# Tuning a nanobody against a Cloacibacillus cupin

The starting design was a 112-residue nanobody with no confidently predicted position on its target, a cupin domain-containing protein from Cloacibacillus. All structures and binding outcomes here were computed by a model, not measured in the lab.

Target sequence: MRRPIIKNMFREEHFTAGDRCELAEVLHPMRTALPYDSYSLSHAYVEAGGRTLPHRLIKASETYVVLSGEAVIHIDGESVSLEAGSCAVVPPGAEQFIVNRGQKKLEFLCIVTPPWSAGDEEVFQAKA

Starting nanobody: EVQLVESGGGLVQAGGSLRLSCVASGITSKLYNMAWYRQPPGNERDWVATIRGGFPYYADSVKGRFTVSRDNAKNTLYLQMNSLEPEDTATYYCWDQIRDIWGQGTLVTVSS

Co-folded model of the target and the binder:
């Protein structure tokens, strides 16, 4: 019998990710017994006044889905304002970071195709 | 100050097993972006395995053979390596991505 996979992203433990957002890995084929190995899903937030570090995924695309708050996303030097409901697709290899421009926590989902992998991510540290 | 010290490397026959340890000093929080990398002789450093948010991730070349884990009480990251192959011969490094700190490495040699 096939059972649904049920997760509640608000009950997942968040941690500081390499790009310095607070993140929970909600669905990932290596973590959640997800039989579909074409994507991973994370929930992330950035506090008011904050931003992620510039980073890239070499082979994967990353789709941001803004749940609440106001943001500017930077993709290869282009900037685009995002609001709740906005979706932004970042192509493989593009340098990216997101800035919270609001007074409240910026919350968003990240859908990564193929699934996020530590070996695929390059984070550009702001300091040595 | 965070410092990472790897241990457990050595010479092992193909098909054998080895357990690497990485002792972290100065880390008091739960597991976050901690990883194992390896550098084969004459080659670039390659990603092996990561603990991210307490969950393990593996390179395709080691899936099913290697297991990464962390013991929070001992501030130690482990890499259990089973079914070792000569291609696993490398210096293995522990990495803390949040702090961008590397250990000194421990050599693993797998003989045929």
């Amino acid at each position: 019998m096939r059972r649904p996979i049920i997760k509640n992203m608000f009950r997942e433990e968040h941690f500081t990710a390499g790009d310095r957002c607070e993140l929970a890995e909600v669905l990932h084929p290596m973590r959640t017994a997800l039989p579909y190995d074409s994507y991973s899903l994370s929930h992330a937030y950035v506090e008011a006044g904050g931003r992620t570090l510039p980073h890239r995924l070499i082979k994967a695309s990353e789709t941001y889905v803004v749940l609440s708050g106001e943001a500017v996303i930077h993709i290869d030097g282009e900037s685009v304002s995002l609001e709740a409901g906005s979706c932004a697709v970042v192509p493989p290899g593009a340098e990216q970071f997101i800035v919270n421009r609001g007074q409240k926590k910026l919350e968003f989902l990240c859908i990564v195709t193929p699934p996020w992998s530590a070996g695929d991510e390059e984070v550009f540290q702001a300091k040595a | 100050e965070v410092q990472l010290v790897e241990s457990g490397g050595g010479l092992v026959q193909a098909g054998g097993s080895l357990r690497l340890s990485c002792v972290a000093s100065g880390i008091t929080s739960k597991l976050y972006n901690m990883a194992w990398y390896r550098q084969p002789p004459g080659n670039e450093r390659d990603w092996v395995a990561t603990i991210r948010g307490g969950f393990p991730y593996y390179a395709d070349s080691v899936k099913g053979r290697f297991t990464v884990s962390r013991d929070n009480a001992k501030n130690t990251l482990y890499l259990q390596m089973n079914s070792l192959e000569p291609e696993d011969t490398a210096t293995y490094y522990c990495w803390d991505q949040i702090r961008d700190i590397w250990g000194q490495g421990t050599l693993v040699t797998v003989s045929s």

Residues are numbered sequentially along each chain, without an antibody numbering scheme. Every swap was made in the nanobody, on the best design so far, called the current lead.

## 1. Glycine 53 to methionine

By the model's reckoning, swapping glycine 53 to methionine in CDR2 made a weaker binder than the starting design. Neither version had a reliable pose, so contacts could not explain the drop.

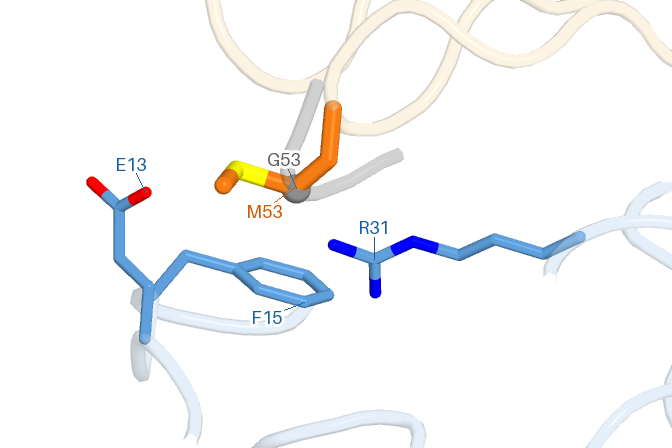
Glycine 53 to methionine, with the old residue in gray, the new in orange and target Glu13, Phe15 and Arg31 in blue. Each close-up shows one of several predicted models, with close polar atoms joined by dashes; the description keeps to bonds found in a majority of the models.

## 2. Tyrosine 58 to leucine

With tyrosine 58 changed to leucine, predicted binding was about the same. Leu58, in CDR2, made no lasting contact with the target, and the starting design remained the lead.

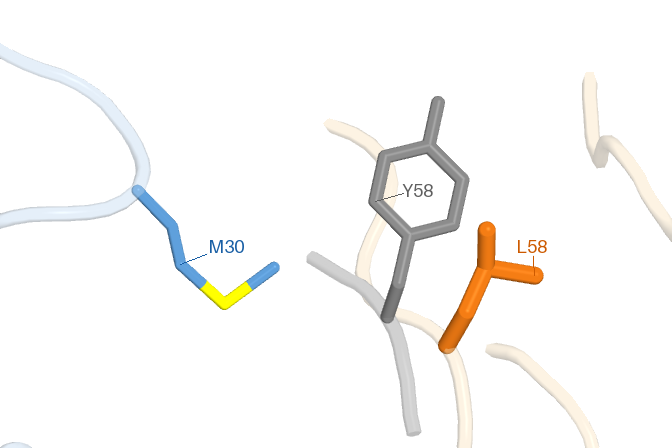
Tyrosine 58 to leucine, with target Met30.

## 3. Aspartate 100 to phenylalanine

Swapping aspartate 100 to phenylalanine gave a variant predicted to bind more tightly. A definite pose emerged, with this CDR3 ring resting against target Leu53, Val123, Phe124 and Gln125. That largely greasy patch probably suited an aromatic ring better than a carboxylate, which is costly to strip of water. This became the current lead.

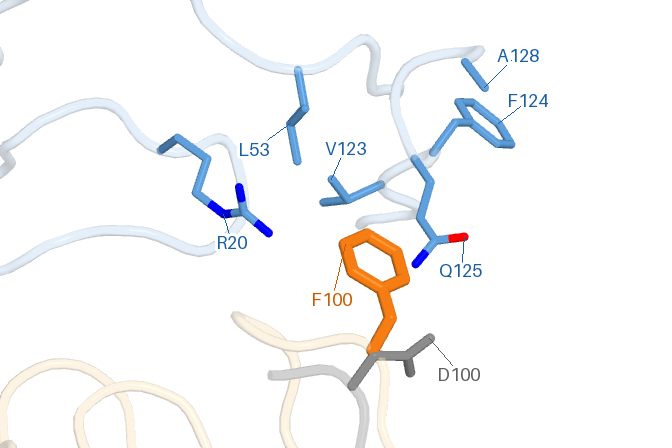
Aspartate 100 to phenylalanine, with target Leu53, Val123, Phe124 and Gln125.

## 4. Phenylalanine 100 to tyrosine

When phenylalanine 100 went to tyrosine, computed binding fell sharply. The pose that had held the ring against the greasy patch became uncertain. Tyrosine adds only a hydroxyl, which may have lacked room or a hydrogen-bond partner.

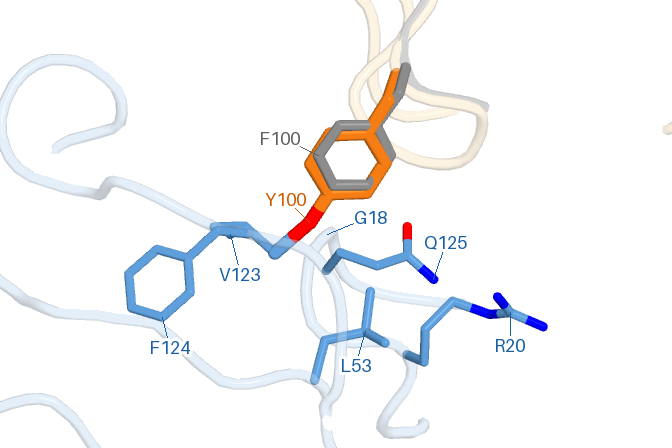
Phenylalanine 100 to tyrosine, with target Gly18, Arg20, Leu53, Val123 and Phe124.

## 5. Phenylalanine 100 to arginine

The model judged the phenylalanine 100 to arginine variant a far weaker binder than the current lead. Again no dependable pose remained. A flexible, charged side chain was presumably a poor match for target Leu53, Val123 and Phe124.

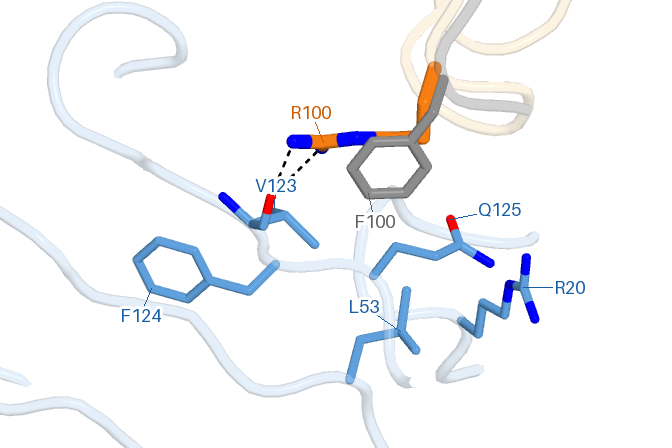
Phenylalanine 100 to arginine, with target Arg20, Leu53, Val123 and Phe124.

## 6. Phenylalanine 100 to asparagine

With phenylalanine 100 swapped to asparagine, expected binding was reduced. Even this neutral amide left the pose unsettled, suggesting that the patch needed nonpolar surface as well as an absence of charge. Phe100 stayed.

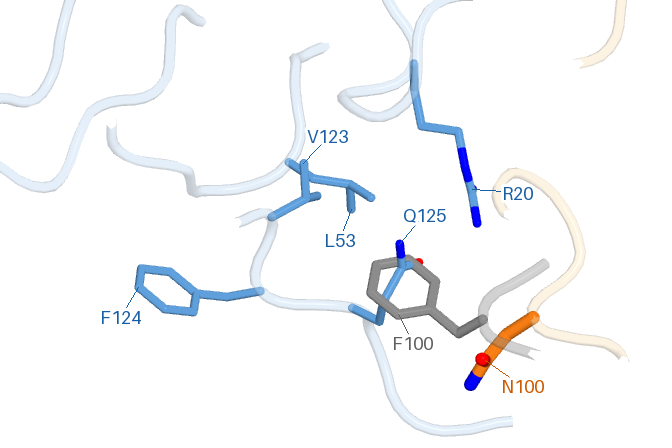
Phenylalanine 100 to asparagine, with target Leu53, Val123, Phe124 and Gln125.

## 7. Arginine 99 to asparagine

The arginine 99 to asparagine variant was predicted to bind about as tightly as the current lead. Neither side chain at this CDR3 position engaged the target consistently. The nanobody's Asn33 picked up a hydrogen bond to the backbone of target Thr16 and contact with Ala17, without evident benefit, and the swap was not kept.

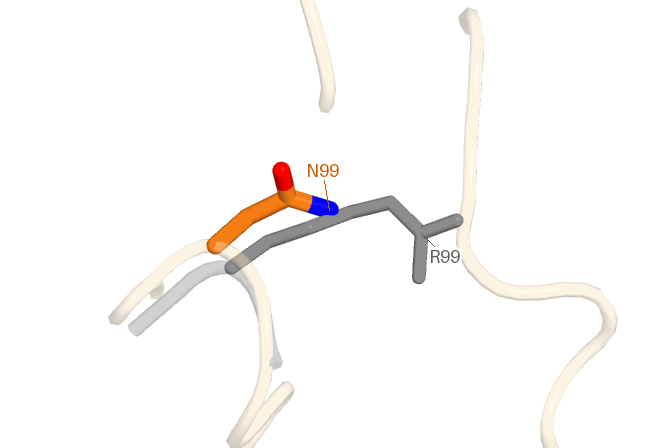
Arginine 99 to asparagine, with no target residue near enough to draw.

## 8. Proline 56 to tyrosine

Once proline 56 became tyrosine, modelled binding dropped steeply. Pro56 had no regular contact with the target, yet replacing it left the pose in doubt. Contacts offered no explanation, though proline's rigid backbone may have helped shape CDR2.

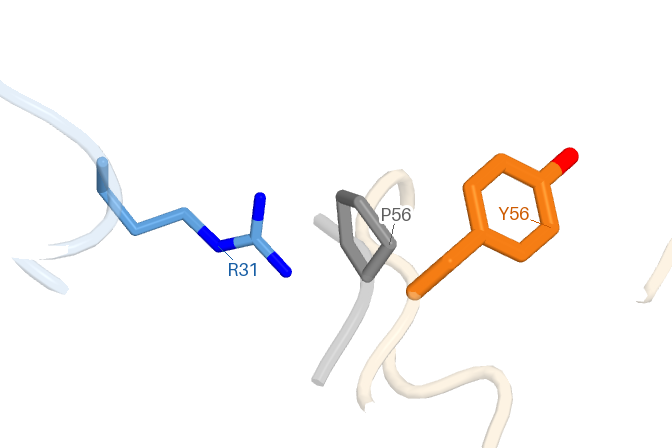
Proline 56 to tyrosine, with target Arg31.

## 9. Tyrosine 57 to tryptophan

By the model's estimate, tyrosine 57 to tryptophan produced a stronger binder. In CDR2, Tyr57 had lain against target His28 and Trp116. The tryptophan kept both and reached Met30, Ser117 and Ala118, so its broader ring probably covered this surface more fully.

The nanobody's Gln97 also met target Gly18, and Asn33 gained the same contacts as in round 7. Trp57 joined Phe100 in the current lead.

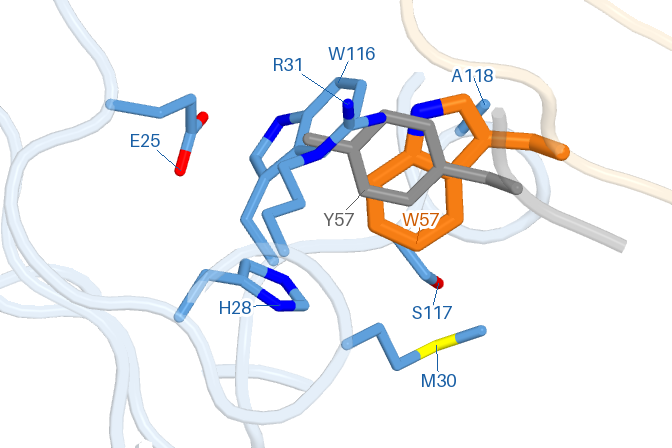
Tyrosine 57 to tryptophan, with target His28, Met30, Trp116, Ser117 and Ala118.

## 10. Isoleucine 98 to serine

With isoleucine 98 replaced by serine, binding was predicted to weaken. This CDR3 residue kept its backbone hydrogen bond to target Arg20 but no longer leaned on Thr16, likely because serine was too small.

Elsewhere, the nanobody's Tyr32 lost target Phe15 and Trp57 lost Met30, while Asn33 gained Gly18. The lead kept Ile98.

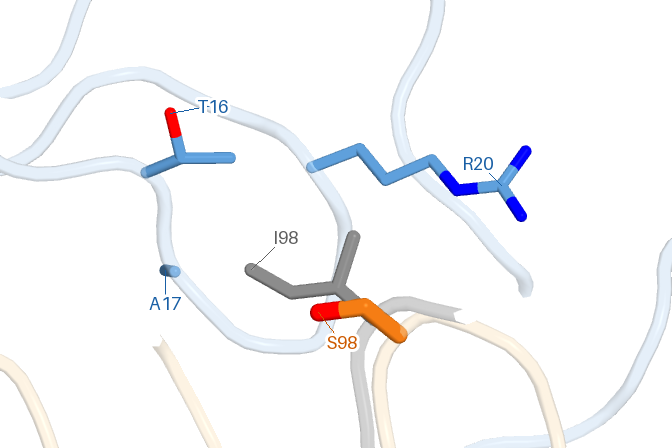
Isoleucine 98 to serine, with target Thr16, Ala17 and Arg20.

## 11. Phenylalanine 100 to leucine

Phenylalanine 100 to leucine gave a variant expected to bind less tightly. Leucine retained target Gln125 but let go of Leu53, Val123 and Phe124, although the nanobody's Asn33 gained Gly18. Being hydrophobic was apparently not enough without the ring's reach.

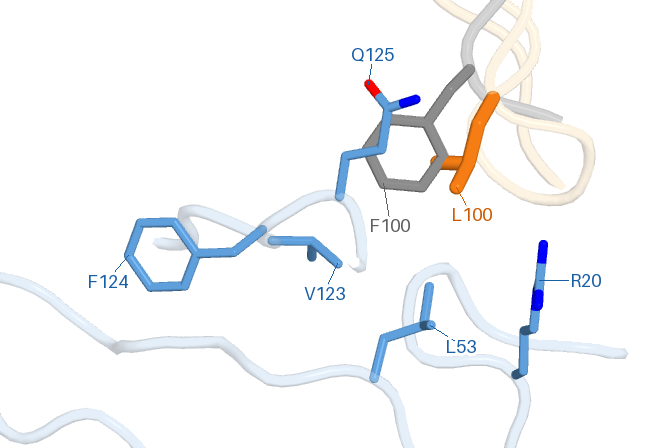
Phenylalanine 100 to leucine, with target Leu53, Val123, Phe124 and Gln125.

## 12. Glycine 53 to phenylalanine

When glycine 53 went to phenylalanine, predicted binding fell a long way. The glycine had only grazed target Phe15. The new residue pressed against Phe15, Thr16, Ala17 and Leu23, and its backbone hydrogen-bonded to Arg31.

However, the nanobody's neighboring Arg52 lost its contact with Phe15. The added bulk may have disturbed the loop's fit, and Gly53 stayed.

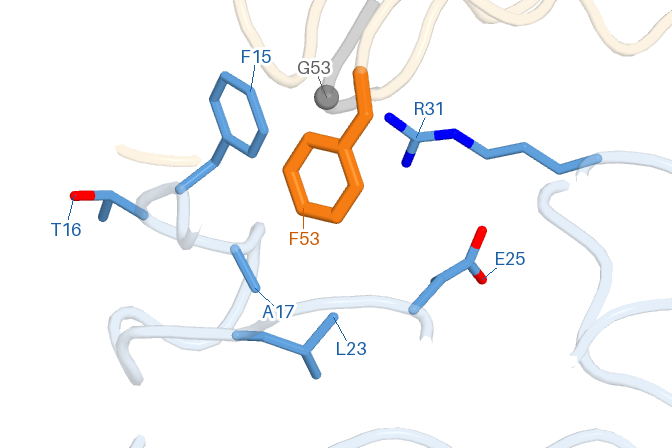
Glycine 53 to phenylalanine, with target Phe15, Thr16, Ala17, Leu23 and Arg31.

## 13. Phenylalanine 100 to isoleucine

In the model's view, phenylalanine 100 to isoleucine made a weaker binder. Isoleucine held target Leu53 and Gln125 but missed Val123 and Phe124. New contacts from the nanobody's Trp95 to target Gln125 and Ala126, and from Trp102 to Ala126, did not compensate. Like leucine, it seemed a poor substitute for a flat ring.

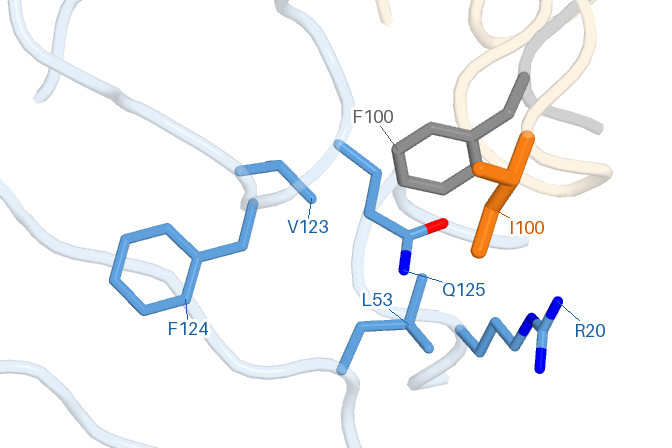
Phenylalanine 100 to isoleucine, with target Leu53, Val123, Phe124 and Gln125.

## 14. Asparagine 33 to aspartate

With asparagine 33 changed to aspartate, computed binding declined. In CDR1, Asn33 had hydrogen-bonded to the backbone of target Thr16 and touched Ala17. Aspartate shifted both interactions to Gly18 and brought a negative charge close to target Glu121. Repulsion was a plausible cause, and the swap was dropped.

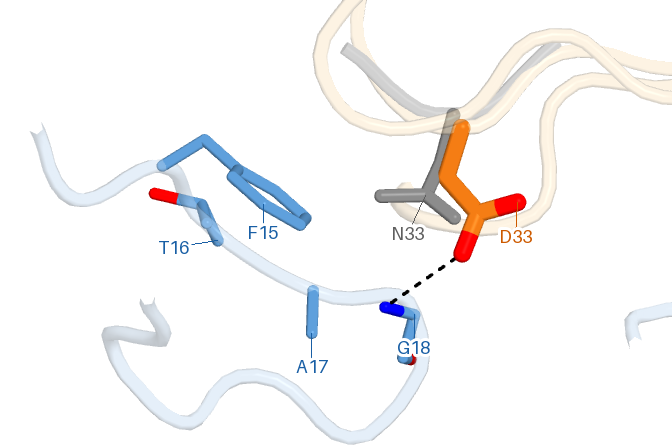
Asparagine 33 to aspartate, with target Phe15, Thr16, Ala17 and Gly18.

## 15. Asparagine 33 to arginine

The asparagine 33 to arginine variant was predicted to bind far more tightly than the current lead. Arginine formed a salt bridge with target Glu121, moved the hydrogen bond from Thr16 to the backbone of Ala17, and lay against Ala17 and Leu53. Together with the aspartate result, this suggested that the site favored a long, positive side chain.

The nanobody's Tyr32 gained target Thr16 and Trp95 gained Val123, while Gln97 lost Gly18 and Val123, and Ile98 lost its backbone bond to Arg20. Arg33 was carried forward.

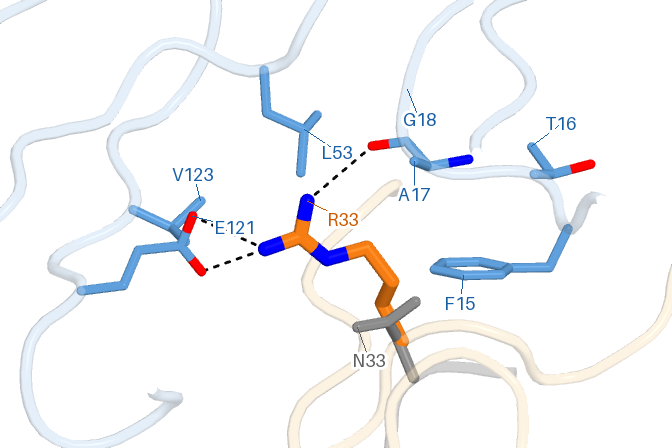
Asparagine 33 to arginine, with target Thr16, Ala17, Leu53 and Glu121.

## 16. Glycine 53 to tryptophan

Once glycine 53 became tryptophan, modelled binding went down. Where glycine had just brushed target Phe15 and Arg31, tryptophan packed against Phe15 and Leu23 and hydrogen-bonded to the Thr16 backbone.

Meanwhile, the nanobody's Arg33 lost its hydrogen bond to target Ala17 and its packing with Ala17 and Leu53. As with phenylalanine, a large residue seemed to gain contacts at another's expense.

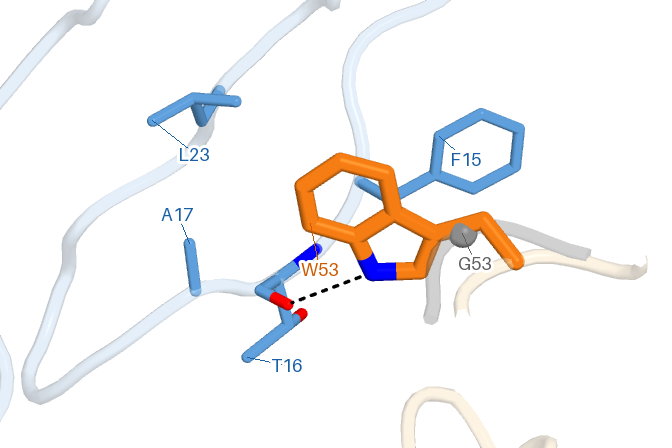
Glycine 53 to tryptophan, with target Phe15, Thr16, Ala17 and Leu23.

## What this target wants

The best design came from round 15 and carried Arg33, Trp57 and Phe100. It had a confident modelled interface and far stronger predicted binding than the start.

Final nanobody: EVQLVESGGGLVQAGGSLRLSCVASGITSKLYRMAWYRQPPGNERDWVATIRGGFPWYADSVKGRFTVSRDNAKNTLYLQMNSLEPEDTATYYCWDQIRFIWGQGTLVTVSS

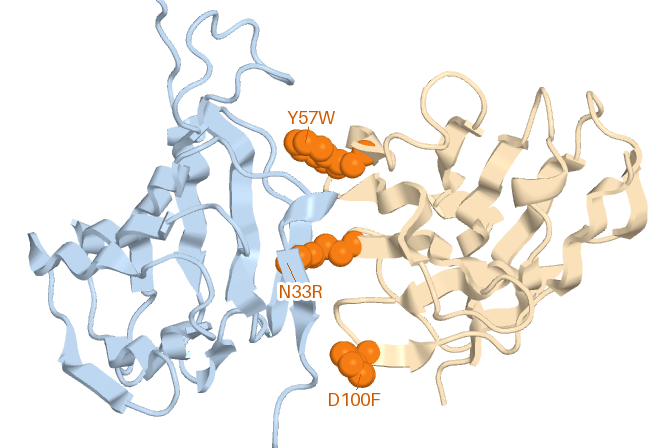
The final complex, with the target in pale blue, the nanobody in pale orange and the changed side chains as orange spheres.

The predictions favored a long, positive side chain at nanobody position 33 to pair with target Glu121, and a broad aromatic at 57 to cover His28, Met30 and Trp116 through Ala118. At 100 they favored phenylalanine, which finished against target Phe124 and Gln125, and at 98 they preferred isoleucine to serine beside Thr16 and Ala17.

Several untested nanobody residues completed the interface. Arg52 formed a salt bridge with target Glu25 and touched Phe15 and Trp116, despite lying near the like-charged Arg31. Tyr32 met target Phe15 and Thr16, Phe55 met Met30 and Arg31, and Trp95 met Val123, while Thr50 and the framework's Trp47 rested on Ala118.

Nanobody positions 58 and 99 each tolerated the one swap tried. The predictions argued against a negative charge at 33, bulk at 53, tyrosine in place of Pro56, and polar or aliphatic replacements for Phe100, where even an added hydroxyl was costly.